Minibinder variants against an AbrB family transcriptional regulator-like protein

The target was an AbrB family transcriptional regulator-like protein, and the binder was a three-helix minibinder of 64 residues. Nothing here was measured: the structures are predictions, and each verdict comes from a structure prediction model's scoring of the interface, not from an assay. Each variant was compared with the best design so far, called the reference, and replaced it only if predicted to bind better.

Target sequence: MQSLIGNNRRADISFFPNGRIDISARLSRLLSLQSGDTIDIKFDGYEYYIYVRNRSPLGGRFEAQCFPSNKKGRHFRAYSRRLYAAVSRACHADGCLRIAAGEVRTICDTTHVSLITLAYHD
Starting binder sequence: NSREEFAEFMRRAIDAYEPSESLEDFLVSLEAAAKNYPSVREFARRMIRRYRRTIERKARRAAQ

The predicted pose of the binder on its target:
């Protein structure tokens, strides 16, 4: 069974079992993503947050490193099976995971955006 | 080192390519990654051209 959560709301980020991550223009703007930025996800005891771990201008590891995925440069693509595993565990779900972004917070001068995983816990 | 890192990135990206994915968007992402590796940019662009045919075949087979 595939998730239908994205049918009733915007999917701000999508995680695929093979590790592909598609990041919408909306979430890219919230994170101020630039080509080469590395993302990560953390849990604060209550919610999961996505944030830019490294503002890497050049080089480095490719895991979870974001690059523009359309000509306008508004959508981003990254690859990480590690992040898929974390989100799959948080949602208690497999397959393609279409996740909406929630509240925006600033923690230690870094923008964090919550990931709405509770819909998968029904 | 950078050549090896880019080659590994290409392998992972091609393995993750799905036939329903826009080929144009996939190629844009590869070019963007190549730009982030200026020391091997020419090598990266040659690899993208070389593997374009392979990616196109994957897309055509899925459409059948």
């Amino acid at each position: 069974m595939q998730s239908l959560i994205g049918n009733n709301r915007r999917a701000d980020i999508s995680f695929f079992p093979n590790g592909r991550i598609d990041i919408s223009a909306r979430l890219s703007r919230l994170l101020s993503l630039q080509s080469g930025d590395t993302i990560d996800i953390k849990f604060d005891g209550y919610e999961y947050y996505i944030y830019v771990r490294n503002r890497s201008p050049l080089g480095g590891r490719f895991e979870a490193q974001c690059f523009p995925s359309n000509k306008k440069g508004r959508h981003f693509r990254a690859y990480s099976r590690r992040l898929y595993a974390a989100v799959s565990r948080a949602c208690h779900a497999d397959g393609c995971l279409r996740i909406a972004a929630g509240e925006v917070r600033t923690i230690c001068d870094t923008t964090h955006v919550s990931l709405i995983t509770l819909a998968y816990h029904d | 080192n950078s050549r090896e890192e880019f080659a590994e990135f290409m392998r992972r990206a091609i393995d993750a390519y799905e036939p329903s994915e826009s080929l144009e968007d996939f190629l844009v992402s590869l070019e963007a990654a190549a730009k982030n590796y200026p020391s091997v940019r020419e090598f990266a662009r040659r690899m993208i051209r070389r593997y374009r045919r392979t990616i196109e075949r994957k897309a055509r087979r899925a459409a059948q």

The target site had a greasy, aromatic center formed by Phe62, Phe67 and Tyr79, with Pro68 beside it. Around this lay positive charge (Arg20, Arg61, Lys71, Arg77) and polar residues such as Asn18, Ser35, Ser69 and Asn70. In the starting model, helix 1 of the binder laid Phe9 against all three aromatics and set Ala13 and Ala16 at Tyr79. Helix 2 placed Ala32 on Pro68, and Ala33 and Asn36 on Phe67. In the loop between these helices, Glu21 formed salt bridges with target Arg20 and Arg77.

1. The first variant carried A33N, in helix 2. It was predicted to bind worse, so the starting design remained the reference. Ala33 had rested its small methyl group on target Phe67. With asparagine there, the model no longer placed the binder with confidence, leaving no new contacts to interpret. A likely reason is that a larger, polar side chain suits the face of an aromatic ring poorly.

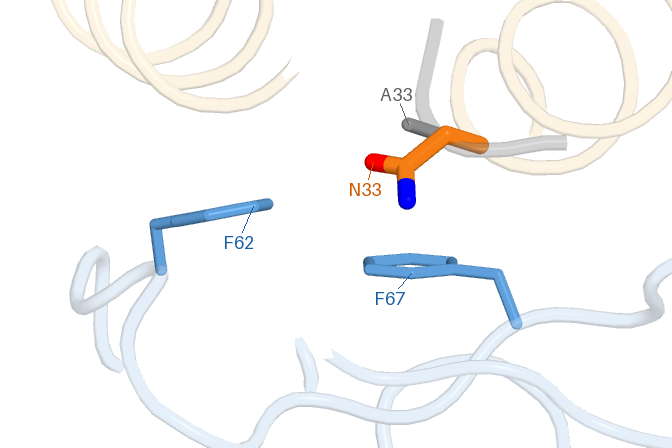
Close-up of A33N, with the old side chain in gray, the new one in orange and target residues Phe62 and Phe67 in blue. Only one of the repeated predictions is pictured each time, with dashes for its possible hydrogen bonds; a bond that most other predictions lack is treated as absent in the text.

2. The next variant carried E21D, in the loop between helices 1 and 2. It came out ahead in the prediction and became the new reference. Both residues are acidic, and Asp21 kept the salt bridges that Glu21 had made with target Arg20 and Arg77. Elsewhere, binder Glu5 lost its packing on Phe62. The contacts therefore show why the mutation was tolerated, but not why it was favored.

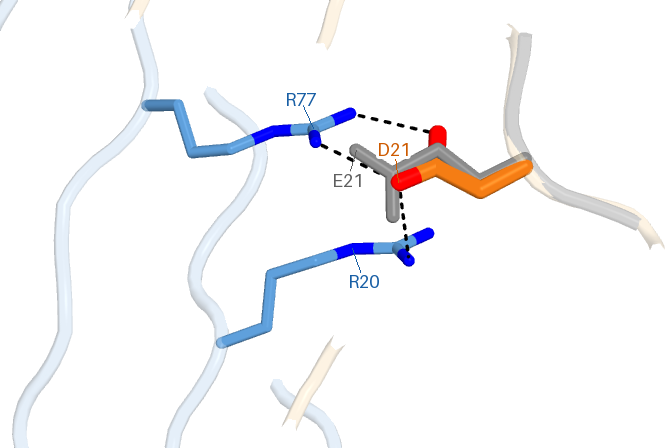
Close-up of E21D beside target residues Arg20 and Arg77.

3. This variant combined A16E in helix 1 with E24M and N36A in helix 2. It was computed to be far worse than the reference, which was kept. Ala16 had packed on target Asn18 and Tyr79, while Asn36 had hydrogen-bonded to Ser35, including its backbone, and packed on Phe67. Glu24 had no steady contact. The variant gave no reliable pose. Alanine cannot replace asparagine's side-chain hydrogen bonds, which may have contributed, but the three mutations were not separated.

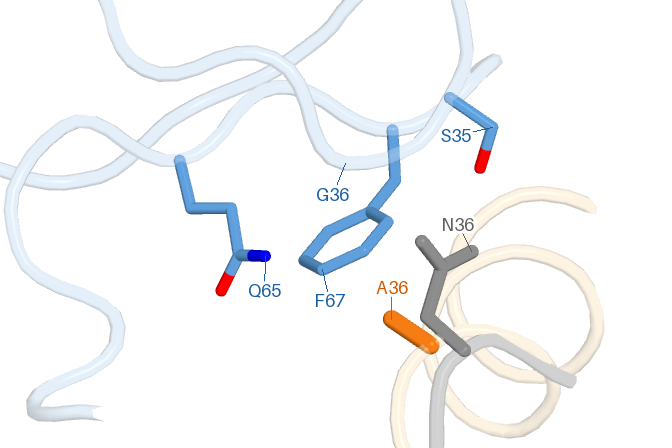
Close-up of N36A, laid onto the earlier design's pose, near target residues Ser35, Gly36, Gln65 and Phe67.

4. Here E5S and F9V in helix 1 were joined by V28F in helix 2. The calculation strongly disfavored the set, and the reference stood. Phe9 had touched Phe62, Phe67 and Tyr79 at once, Glu5 had packed on Gly60, and Val28 had sat on Ser69 and Asn70. None of these contacts could be read with confidence afterward. Valine offers less surface than phenylalanine and no aromatic ring, a plausible part of the loss, though the blame could not be divided.

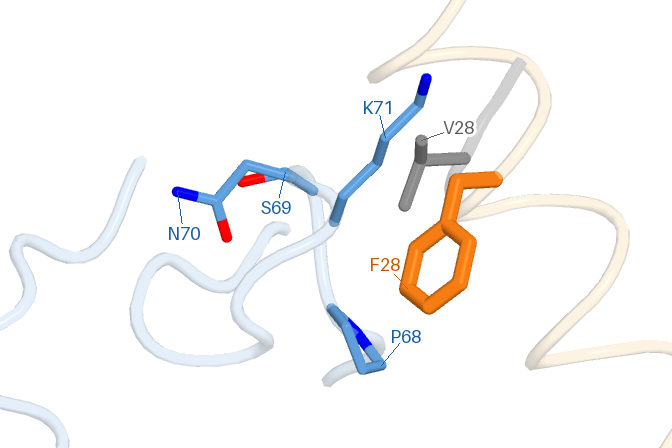
Close-up of V28F near target residues Pro68, Ser69, Asn70 and Lys71.

5. A single mutation followed, F26V in helix 2. It scored far below the reference, which was unchanged. Phe26 had made only marginal contact with target Arg77 and Tyr79, and the variant's pose was not dependable. So large a predicted drop is not explained by such slight contacts.

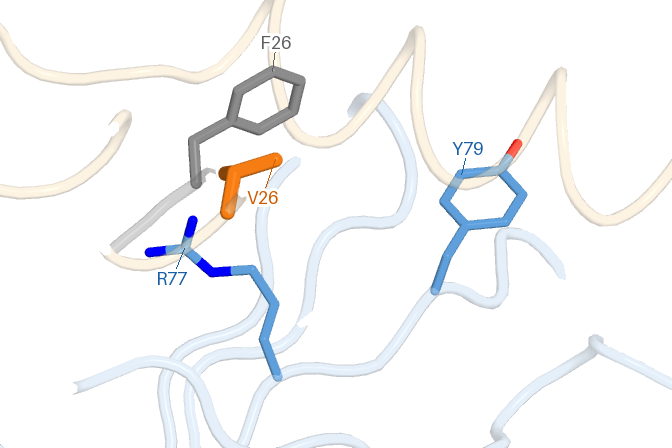
Close-up of F26V near target residues Arg77 and Tyr79.

6. This variant carried E5R in helix 1 with E24L and N36P in helix 2. It was predicted to bind far worse and was dropped. Asn36 had again been the best-connected of the three, through its hydrogen bonds to Ser35 and its packing on Phe67; Glu5 had touched Gly60, and Glu24 nothing steadily. The model lost its confident placement. Proline has no polar side-chain group to replace asparagine's, and it often disturbs helices, but E5R also reversed a charge, so no single cause can be named.

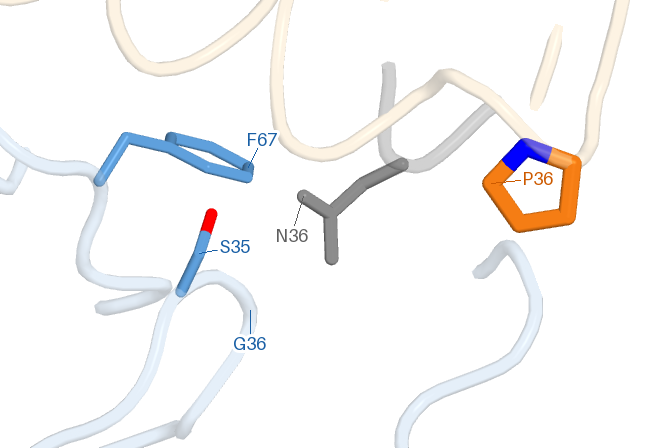
Close-up of N36P, laid onto the earlier design's pose, near target residues Ser35, Gly36 and Phe67.

7. Three alanines changed together: A13S in helix 1, and A32G and A33V in helix 2. The set came out far behind in the prediction, and the reference stayed. These alanines had lined the aromatic center, Ala13 on Tyr79, Ala32 on Phe67 and Pro68, and Ala33 on Phe67. No trustworthy pose remained. The changes in size were small, which suggests a closely fitted surface, but the trial did not show which one mattered.

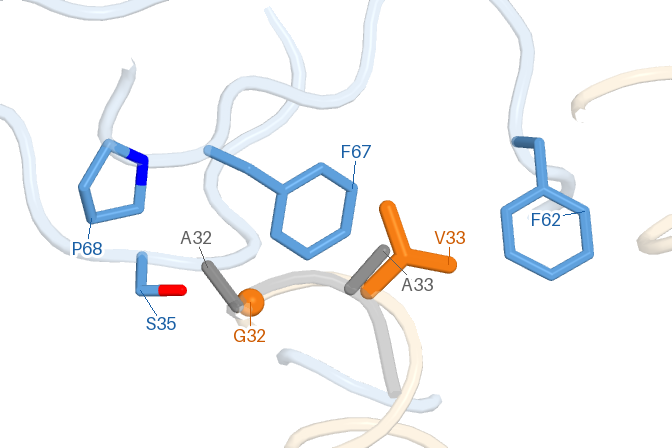
Close-up of A32G and A33V near target residues Ser35, Phe62, Phe67 and Pro68.

8. The next variant carried A32L alone. It was computed to be strongly unfavorable and was not carried forward. Ala32 had packed on target Phe67 and Pro68, and leucine is greasy too, yet the confident pose disappeared. Since the character of the side chain was kept while its size grew, lack of room is the likeliest explanation.

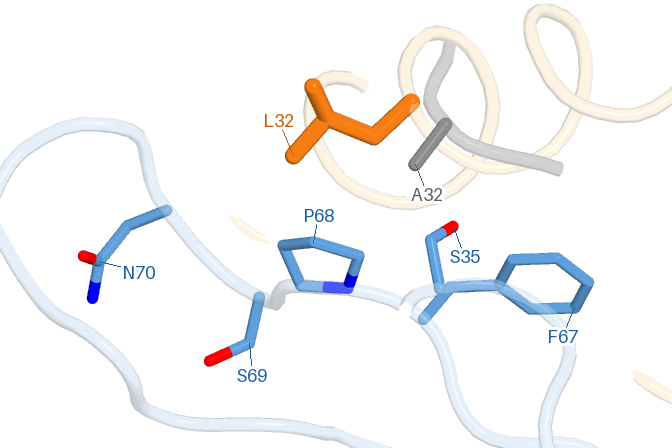
Close-up of A32L near target residues Ser35, Phe67, Pro68, Ser69 and Asn70.

9. This variant joined E5D and A16F in helix 1 with D21E in the loop. It scored far below the reference, which was retained. Ala16 had packed on Asn18 and Tyr79, Asp21 had bridged Arg20 and Arg77, and Glu5 had packed on Gly60. D21E merely restored the starting residue, which had earlier supported a confident pose, so it seems unlikely to account for the whole loss. The bulk of Phe16 is a reasonable suspect, but E5D was not excluded.

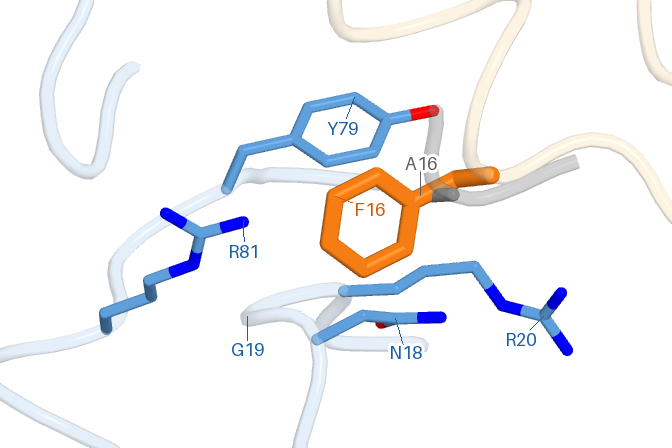
Close-up of A16F, laid onto the earlier design's pose, near target residues Asn18, Gly19, Arg20, Tyr79 and Arg81.

10. F9A was tried by itself in helix 1. It was predicted to bind far worse, leaving the reference in place. Phe9 had spanned Phe62, Phe67 and Tyr79; alanine removes nearly all of that greasy surface, and the binder was no longer placed confidently. With only one mutation made, the predicted loss belongs to this position.

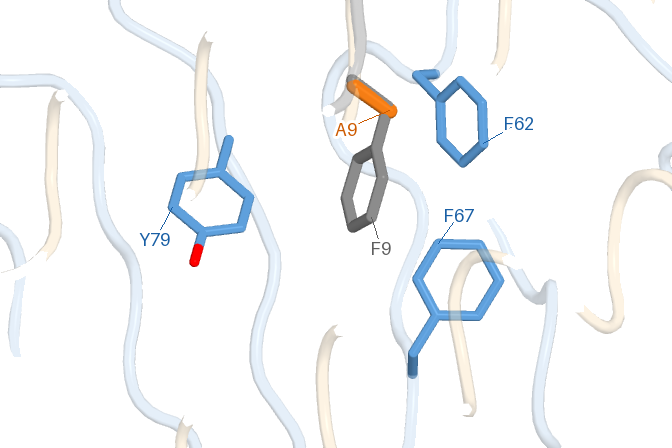
Close-up of F9A, laid onto the earlier design's pose, near target residues Phe62, Phe67 and Tyr79.

11. S2I, near the start of helix 1, was the next single mutation. It was strongly favored by the calculation and became the new reference. Ser2 had made no steady contact, whereas Ile2 packed on target Gly60 and Phe62. Glu5 also regained Phe62 and Ser29 touched Arg77, while Ala32 lost Phe67. The likely gain is greasy surface set against an aromatic ring.

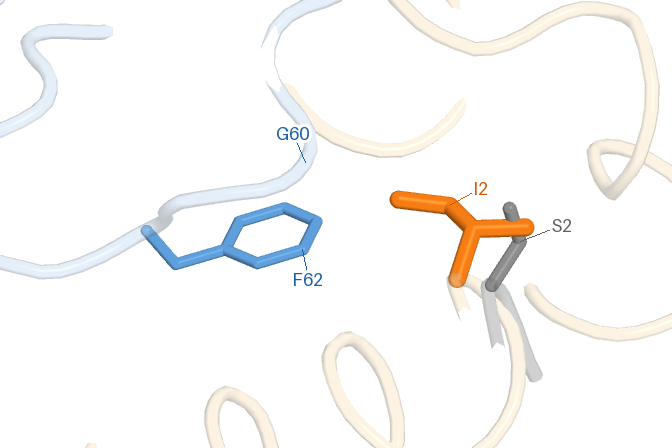
Close-up of S2I beside target residues Gly60 and Phe62.

12. This variant carried E5Q and A13M in helix 1 and D21S in the loop. It came out far behind, so the reference was kept. Glu5 had packed on Gly60 and Phe62, Ala13 on Tyr79, and Asp21 had paired with Arg20 and Arg77. No confident pose survived. Serine has no charge with which to hold the two arginines, a probable cost, but its share could not be told from those of the other two.

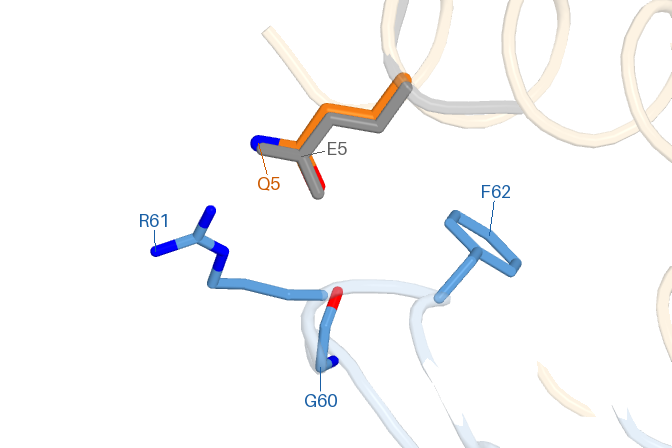
Close-up of E5Q near target residues Gly60, Arg61 and Phe62.

13. D25N, in helix 2, was tested alone. It was predicted to perform about the same, and the reference was not replaced. Asp25 had packed on target Ser69, and Asn25 did likewise. The two side chains are similar in size, and the negative charge appears to have counted for little here.

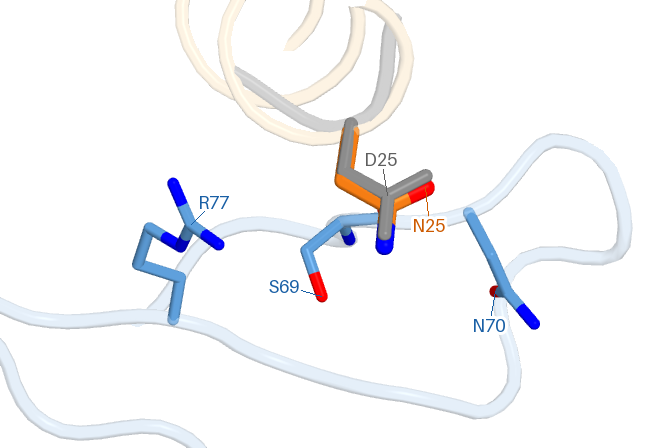
Close-up of D25N near target residues Ser69, Asn70 and Arg77.

14. Three helix 2 mutations came together: V28T/S29T/A32S. The variant was predicted to bind better and became the reference. Thr28 kept the packing on Ser69 and Asn70, and Thr29 stayed on Arg77 but left Ser69. Ser32 packed on Phe67 and Pro68, and its side chain hydrogen-bonded to the backbone of Pro68. That new bond may have helped, since serine adds a polar group at little cost in size, but the gain belongs to the set.

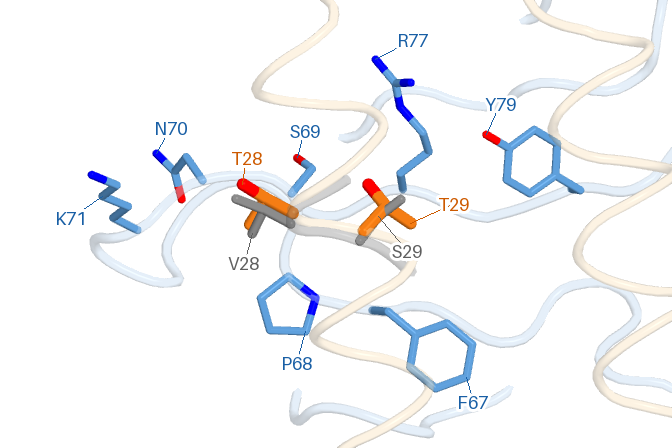
Close-up of V28T and S29T near target residues including Ser69, Asn70 and Arg77.

15. R45E/M47L/Y51A, all in helix 3, formed the next variant. It scored above the reference and took its place. None of the three positions touched the target steadily before or after, so the interface contacts do not explain the predicted gain.

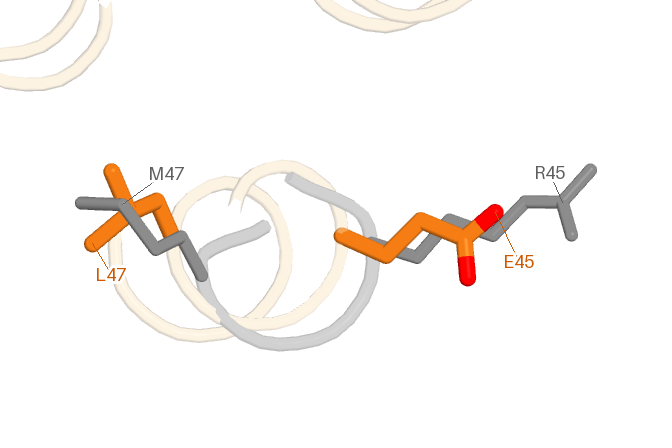
Close-up of R45E and M47L, with no target residue close enough to be drawn.

16. This variant carried R12A in helix 1 with F26A and N36S in helix 2. It was computed to be unfavorable, and the reference stayed. Ser36 kept one hydrogen bond to Ser35 and its packing on Phe67, but lost the bond to the Ser35 backbone. Residues 12 and 26 had only grazed the target and still did, while Ile2 lost Phe62 and Tyr37 gained Phe67. The lost hydrogen bond fits the result, but does not prove its cause.

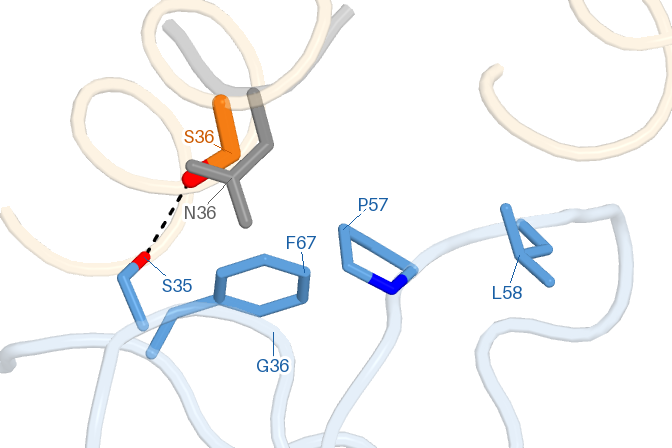
Close-up of N36S near target residues Ser35, Gly36, Pro57, Leu58 and Phe67.

17. Here F6Y and R12H in helix 1 were joined by S32N in helix 2. The prediction showed no real change, so the reference held. Tyr6 stayed on Phe62. His12 gained a side-chain hydrogen bond to the backbone of Asn18 and packed on Tyr79, Ser80 and Arg81. Asn32 kept its bond to the Pro68 backbone but lost Phe67. More contacts did not bring a better predicted result, and the contacts alone do not say why.

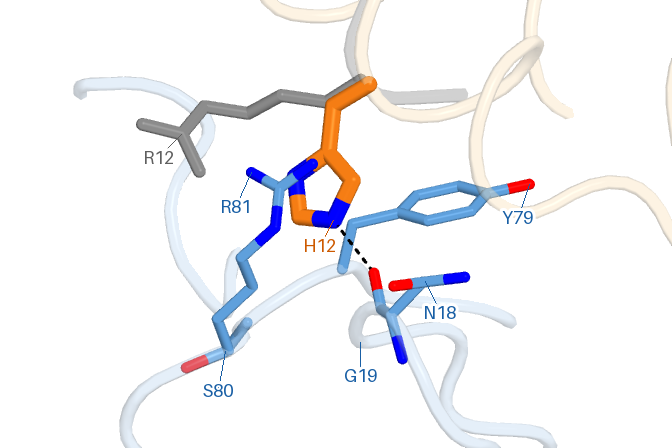
Close-up of R12H near target residues Asn18, Gly19, Tyr79, Ser80 and Arg81.

18. The last variant combined A16Y in helix 1 with A33F and N36M in helix 2. It was predicted to bind far worse and was set aside. Ala16 had packed on Asn18 and Tyr79, Ala33 on Phe67, and Asn36 had held Ser35 and Phe67. No dependable pose remained. Two small residues had become large aromatics, so crowding is a fair inference, though N36M also removed polar contacts.

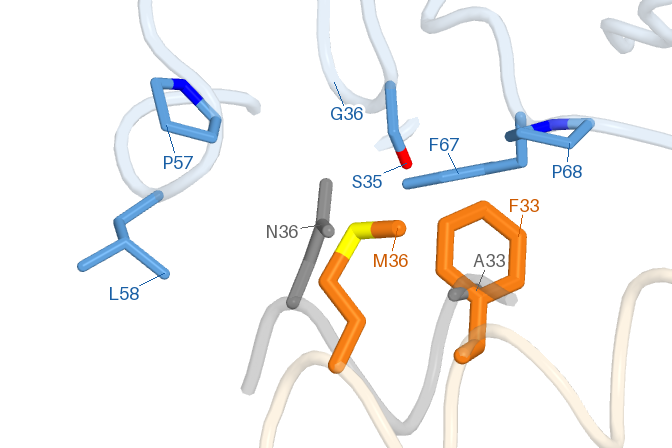
Close-up of N36M and A33F, laid onto the earlier design's pose, near target residues including Ser35, Phe67 and Pro68.

The overall best was therefore the variant from trial 15, carrying S2I/E21D/V28T/S29T/A32S/R45E/M47L/Y51A relative to the start and predicted to bind far better than it.

Final binder sequence: NIREEFAEFMRRAIDAYEPSDSLEDFLTTLESAAKNYPSVREFAERLIRRARRTIERKARRAAQ

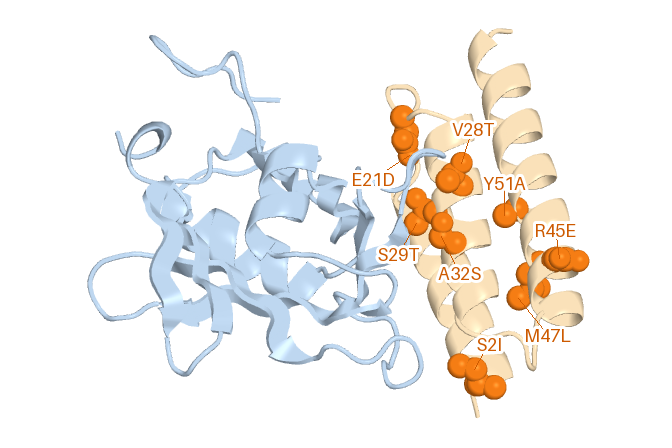
The whole final complex, with the target in pale blue, the binder in pale orange and the side chains that differ from the start as orange spheres.

What this target wants from a binder

The predictions favor a greasy helix 1 against the aromatic center. Phe9 is the clearest requirement, since F9A alone brought a large predicted loss. Position 2 rewards a greasy side chain that reaches Phe62, and position 6 accepted tyrosine in place of phenylalanine within a neutral set.

Small residues suit the closely packed positions. At 33, asparagine alone was worse, and valine and phenylalanine appeared only in sets that failed badly, so alanine is the safest choice. At 32, leucine alone was far worse, while serine, which can also bond to the Pro68 backbone, came in a favored set. Alanine at 13 and 16 is supported less firmly, because every replacement there was tested in company.

Polar and charged groups belong at the edges. An acid at 21 faces Arg20 and Arg77, and aspartate was preferred to glutamate when tested alone. Asn36 holds Ser35, and all four replacements sat in disfavored sets. Glu5, which paired with Arg61 in the final model, is worth keeping on similarly mixed evidence. The charge at 25 seems dispensable.

Two cautions remain. Phe26 looks important despite its slight contact with the target, and the helix 3 changes were favored without touching it, so contacts alone do not account for everything the model prefers. What the predictions advise against is bulk at the alanine positions, a trimmed Phe9 and the loss of the polar partners of Ser35 and the arginines.